# Mutating a minibinder against a bacterial DUF6876 protein

The target was a bacterial DUF6876 domain-containing protein.

Target sequence: MQTAHEADHMTPEDLEHNLGQFYGTEQYHRLGPMLLTDGAYYLAQQAGAFWLMDAIAAAQPLLLLHPKYGRDLAEYQFWTLTVNSDRSAELLCERDTDQPVLKALVKFTDFPLQTIKLYVEGGVILLPSEH

Starting binder: MKEDKIIKIIEDFIEYFNETYFKKKKELKKKKGLTKEEIEEELRKLLKEMTLSLQKALKIFKKKGIDIQ

Structure prediction before any mutation:
């Protein structure tokens, strides 16, 4: 088995291909108060994206207590990371399609894809292909 | 248009998480003698420390935020 340290991140094309192979999960992986599906865990490991998962997890207490959005966000959350050519990024949380709740600025990331979408449902972070 | 304090706090700590994490990652990668596994362990420790510190701050905010309105 090849070690991952010499290929810190897979090529974007390989990573995108492998992410598309997750249609559901066989187990859940604990990350603090949240669970990751097999696909979300794979992303966290292979793209060096535990920081992204932890940021989403840390947002949950205040999001779920939000007087206006908390009820919708307890049911579903749509998270999108978009990476710009200068390695800055935006992290967007929506309560539904085109209904943004927050947009956080990321000054720098080495995340290997231009964009990634994650869903949060019932305390679980999952890939759209697993939903 | 009124500012949403809860949303702003979330946005600010995400920015803090990212900046702190990637500064540490860059620092660790410049050190010789650290394996990839050692770097990942240090970064996981940093994430845990930031999360615990945030949980303490959020506990205080939750009490005050609810009482404000």

All structures and binding outcomes here were predicted by computation, and none was measured.

## Glu11Gln + Thr51Arg

This mutant's predicted grip on the target was tighter than before, so it became the parent. On the binder's first helix, Gln11 kept the glutamate's hydrogen bond to the backbone of target Lys103. On the second, Thr51 had made no steady contact, whereas Arg51 formed a salt bridge with target Asp54. That charge pair plausibly explained the gain, though neither mutation was tried alone.

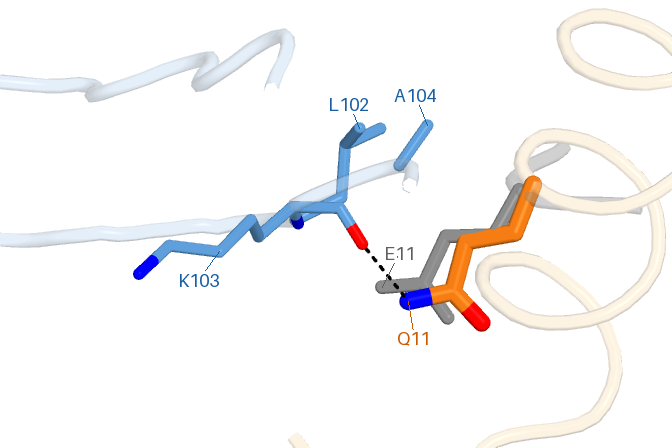
Glu11Gln, with the old side chain gray, the new one orange, and target Leu102, Lys103 and Ala104 blue. Throughout, dashed lines are the polar contacts of just the one model drawn; the text goes by what most predictions agree on, which may be fewer bonds.

## Tyr21Arg + Arg44His

The prediction classed this pair as sharply affinity-lowering, and it was discarded. Binder Arg21 still met target Trp51, but without tyrosine's aromatic ring. Binder Arg44 had rested against target Phe50, while the shorter histidine only grazed target Leu31 and Asp54. Poorer coverage of those aromatic residues may have been the cost.

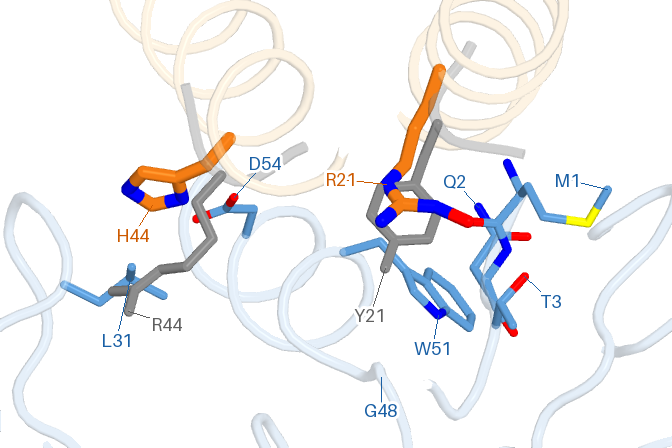
Tyr21Arg + Arg44His near target Leu31, Trp51 and Asp54.

## Gln11Glu + Leu47Val

According to the prediction, these mutations made the binder worse at holding the target, so the parent stayed. Binder Glu11 kept the backbone hydrogen bond. Shortening binder Leu47 to valine preserved contact with target Asp54 but lost Phe50 and Trp51, suggesting that reach mattered here, although the restored charge could also have contributed.

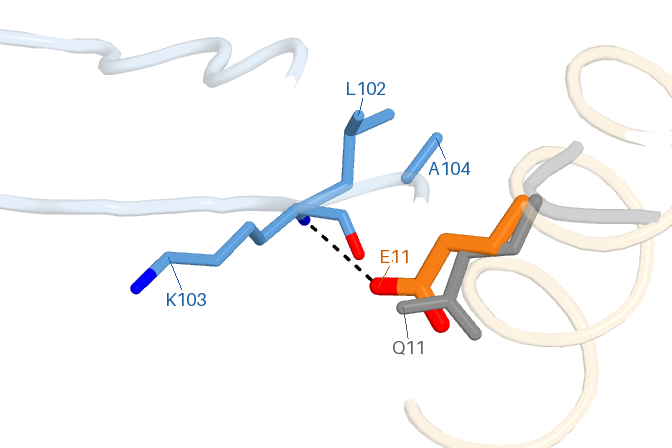
Gln11Glu beside target Leu102, Lys103 and Ala104.

## Lys36Glu + Glu37Asp

This pair seemed not to matter for predicted binding and was not kept. On the binder's second helix, Lys36 had only brushed target Asp8, and Glu37 had no steady partner. Neither replacement engaged the target, which probably explained why even a charge reversal was tolerated.

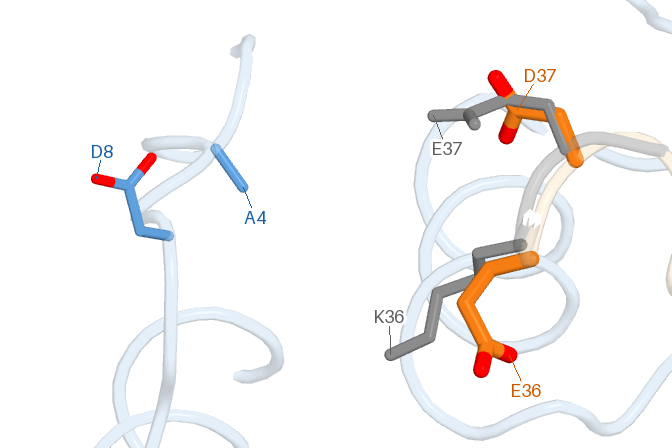
Lys36Glu + Glu37Asp with target Ala4 and Asp8.

## Glu15Asp + Phe17His

Versus the parent, this mutant was predicted to bind far more weakly, and it was dropped. The binder shifted: position 15 moved from target Leu105 to Lys107, and position 17 left target Asp54 and Ala58 for Trp51. The more polar histidine may have been a poor substitute for phenylalanine against the target helix.

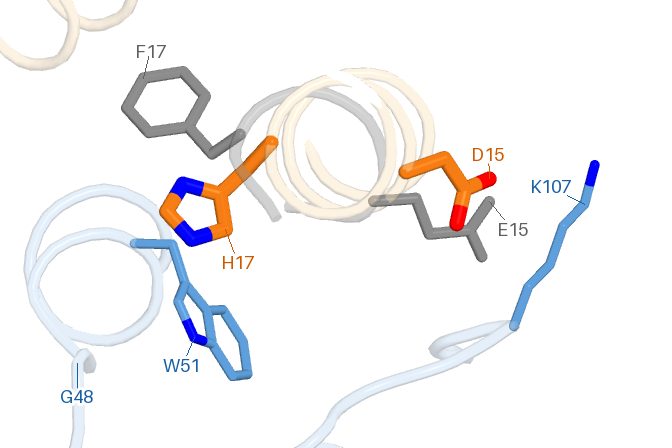
Glu15Asp + Phe17His near target Trp51 and Lys107, with the old binder overlaid on the new pose.

## Phe22Val + Leu54Phe

The modelled grip was about as tight as before, and the parent stayed. Binder Phe22 had touched target Trp51, Phe108, Thr109 and Asp110, but valine reached only Phe108. Binder Phe54 met target Ala58 as leucine had. New contacts from binder Phe17 to target Trp51 and Ala55 may have offset the losses.

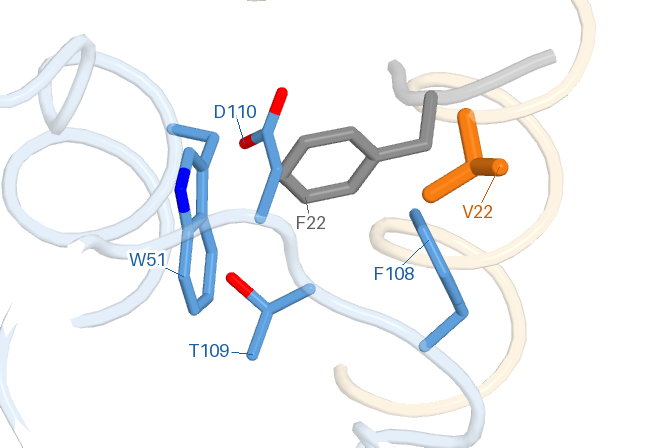
Phe22Val with target Trp51, Phe108, Thr109 and Asp110.

## Ile10Val + Glu19Gln

This mutant was computed to be affinity-preserving and was not adopted. Binder Val10 kept isoleucine's hydrophobic partners, target Leu62, Leu63 and Leu102, and added Ala59. Binder Gln19 still touched target Lys107 but gave up the salt bridge, which appeared dispensable in this combination.

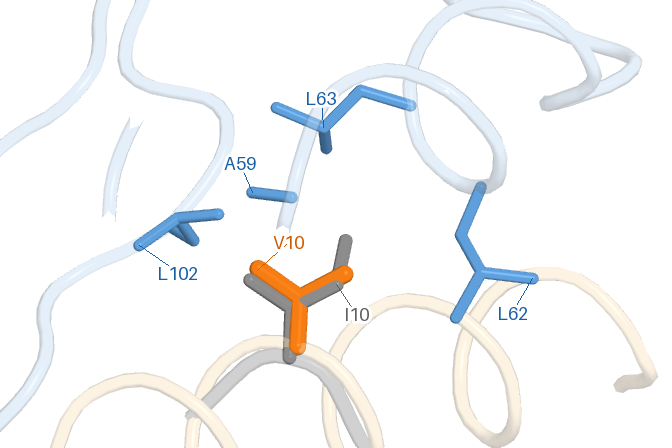
Ile10Val among target Ala59, Leu62, Leu63 and Leu102.

## Gln11Arg + Arg51Lys

In the prediction, these mutations left the binder far worse at holding the target, and they were rejected. It docked differently, with Arg11 against target Pro33 and the hydrogen bond to target Lys103 gone. Binder Lys51, though still positive, lost the bridge to target Asp54 and merely skimmed Leu65. Either mutation could have caused the move.

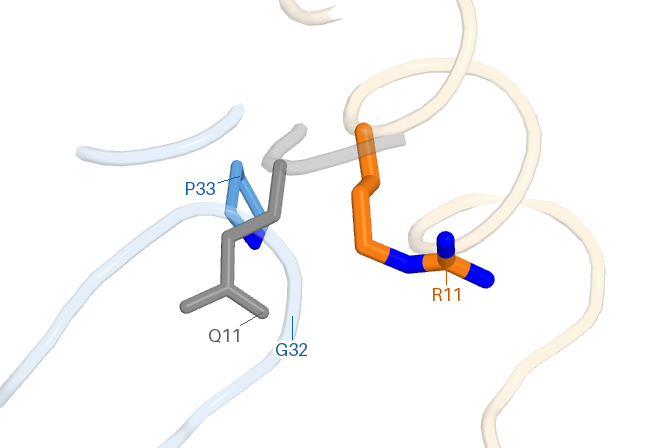
Gln11Arg near target Gly32 and Pro33, with the old binder overlaid on the new pose.

## Gln11Met + Phe22Tyr

These changes seemed to make little difference to computed binding, so the parent remained. Binder Met11 lost the hydrogen bond to target Lys103 but lay against Leu102 and Ala104. Binder Tyr22 kept the ring's contacts and added hydrogen bonds to target Trp51, Thr109 and Asp110. Gains and losses may have cancelled, or the new bonds may simply have replaced bonds to water.

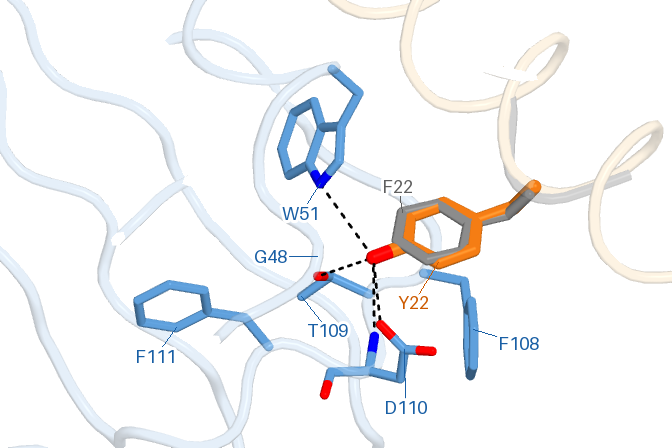
Phe22Tyr beside target Trp51, Phe108, Thr109 and Asp110.

## Tyr21Ala + Lys25Phe

Compared with the parent, this mutant was expected to be a much weaker binder and was set aside. Binder Tyr21 had leaned on target Trp51, and binder Lys25 had formed a salt bridge with target Asp110. Alanine lacked the ring and phenylalanine the charge, and neither found a steady partner in the different pose that resulted.

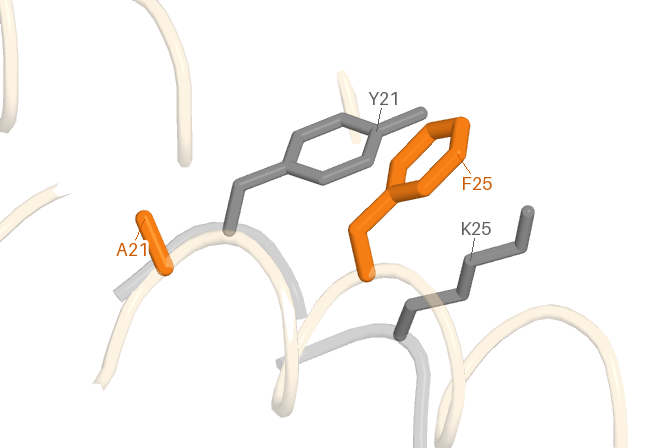
Tyr21Ala + Lys25Phe, with the old binder overlaid on the new pose and no target residue close enough to draw.

## Gln11Trp + Leu47Asp

The predicted grip was far looser than before, and the parent was retained. In a changed pose, binder Trp11 met target Gly32 and Pro33 instead of Lys103 and Ala104. Binder Asp47 lost leucine's contacts with target Phe50, Trp51 and Asp54. A carboxylate probably suited that aromatic, acidic patch poorly, though the bulky tryptophan could also have been responsible.

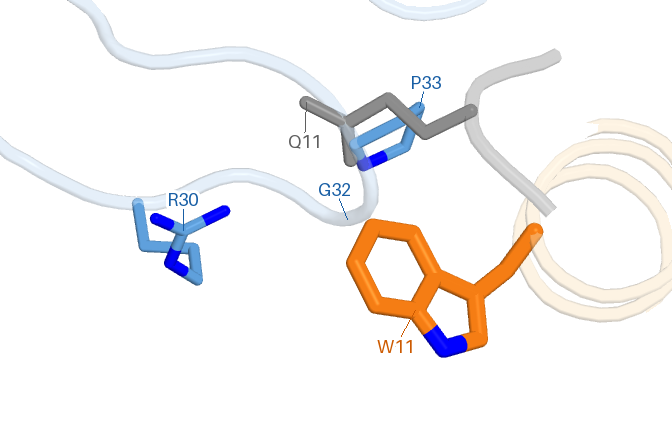
Gln11Trp near target Arg30, Gly32 and Pro33, with the old binder overlaid on the new pose.

## Phe17Leu + Leu58Val

This pair was predicted to enhance affinity and gave the new parent. Binder Leu17 kept contact with target Asp54 and traded Ala58 for Trp51 and Ala55, while binder Val58 stayed against target Leu62. Elsewhere, binder Arg51 reached target Ala58, and binder Lys62 reached target Leu65. The smaller hydrophobic side chains may together have let the helices settle more snugly.

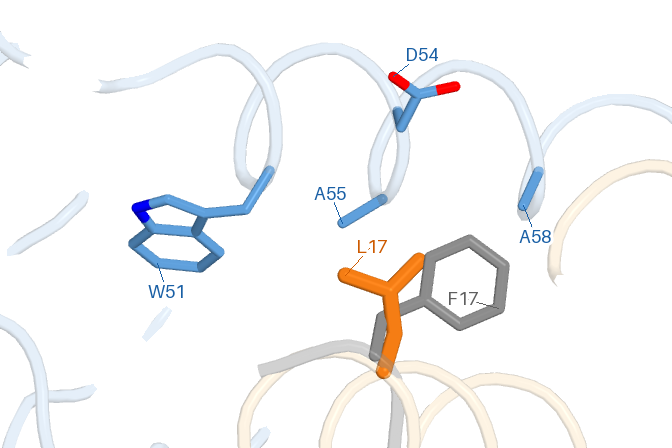
Phe17Leu with target Trp51, Asp54, Ala55 and Ala58.

## Ile14Lys + Glu19Leu

By the prediction, this mutant was far worse at holding the target, and it went no further. It could not be placed reliably, so its contacts were unknown. In the parent, Ile14 had occupied a hydrophobic pocket of target Ala55, Trp79, Leu91 and Ala104, where burying lysine's charge would probably be costly. Leucine at binder position 19 also ruled out the salt bridge to target Lys107, though that loss had been tolerated earlier.

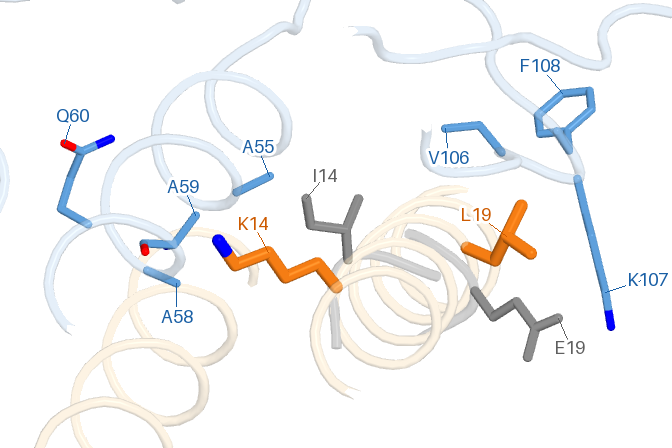
Ile14Lys + Glu19Leu laid onto the parent's pose, near target Ala55, Ala59 and Lys107.

## Ile6Leu + Glu15Ile

Modelled binding seemed indifferent to this pair, which was not carried forward. Binder Leu6 met target Leu62 and His66 just as the similarly sized isoleucine had. Binder position 15 stayed peripheral, making only glancing contact with target Leu105 and now Val106.

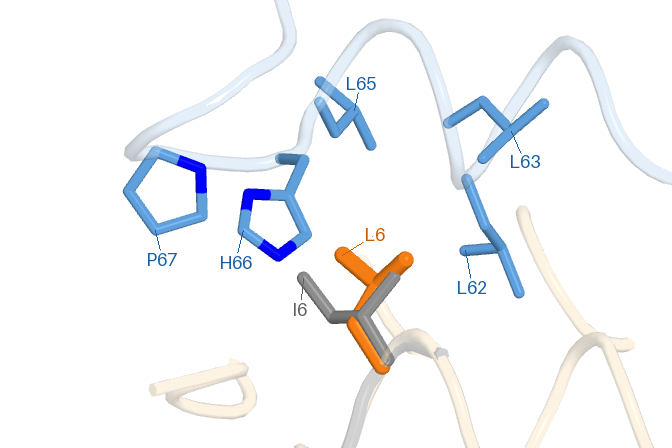
Ile6Leu beside target Leu62 and His66.

## Ile14Phe + Gln55Glu

Against the parent, this mutant was predicted to be the stronger binder, and it took over. Binder Phe14 kept isoleucine's pocket contacts and extended to target Ala59 and Leu102. Binder position 55, previously without a steady partner, only grazed target Pro33 and Pro61. Better filling of the hydrophobic pocket was the likelier explanation, but the mutations were not separated.

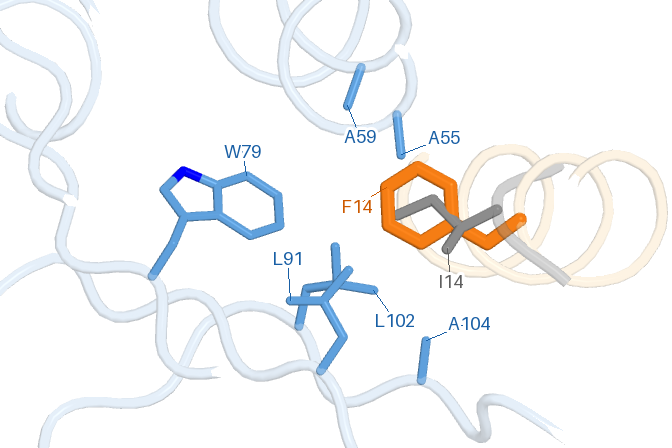
Ile14Phe among target Ala55, Ala59, Trp79, Leu91, Leu102 and Ala104.

## Phe13Leu + Leu17Pro

The computed grip was much looser than before, so the parent stood. Binder position 13 moved from target Ala58 to Leu62, and binder Pro17 lost leucine's hold on target Trp51 and Ala55. Binder Asp4 also lost its hydrogen bond to target His66. Proline, which cannot donate a backbone hydrogen bond, probably distorted the first helix.

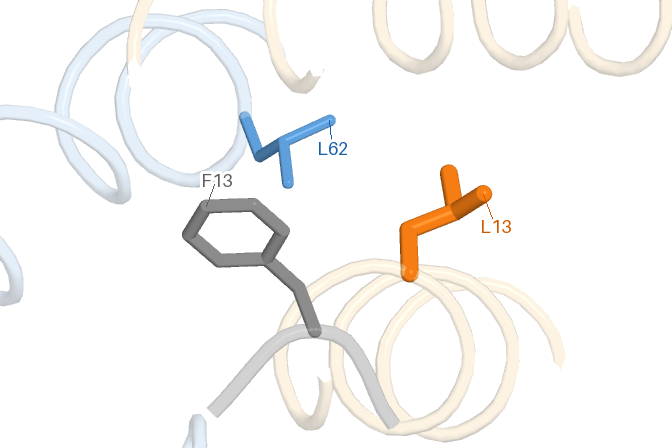
Phe13Leu near target Leu62, with the old binder overlaid on the new pose.

## The resulting design and what the predictions favored

The best design carried Glu11Gln + Ile14Phe + Phe17Leu + Thr51Arg + Gln55Glu + Leu58Val. It was predicted to bind far better than the start, with a confidently modelled interface.

Final binder: MKEDKIIKIIQDFFEYLNETYFKKKKELKKKKGLTKEEIEEELRKLLKEMRLSLEKAVKIFKKKGIDIQ

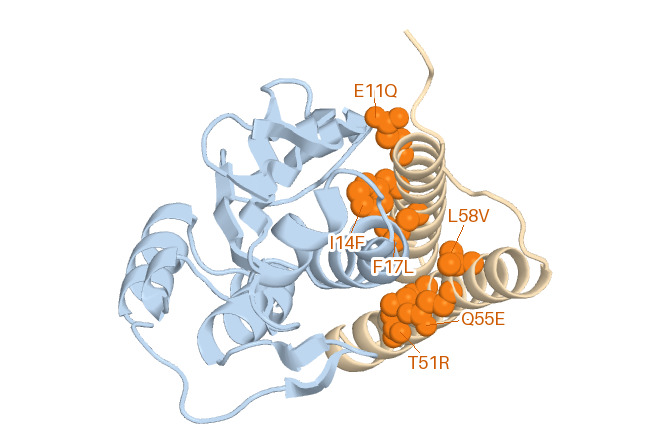
The final complex, with the target pale blue, the binder pale orange and side chains that differ from the start as orange spheres.

The predictions favored a hydrophobic face on an unbroken first helix: isoleucine or leucine at binder position 6, isoleucine or valine at 10, phenylalanine at 14 beside target Trp79, and leucine at 17 and tyrosine at 21 against target Trp51. Binder position 22 accepted phenylalanine, tyrosine or valine. On the second helix, they favored leucine at 47 to reach target Phe50 and Trp51, and arginine at 51 to pair with target Asp54. Binder Gln11, Asn18 and Lys25 supplied polar links to the target's backbone and Asp110, while binder Arg44 covered target Phe50.

Because mutations came in pairs, the warnings remained inferences. The predictions disfavored charge at binder positions 14 and 47, histidine or proline at 17, arginine or tryptophan at 11, and removal of the aromatic ring at 21.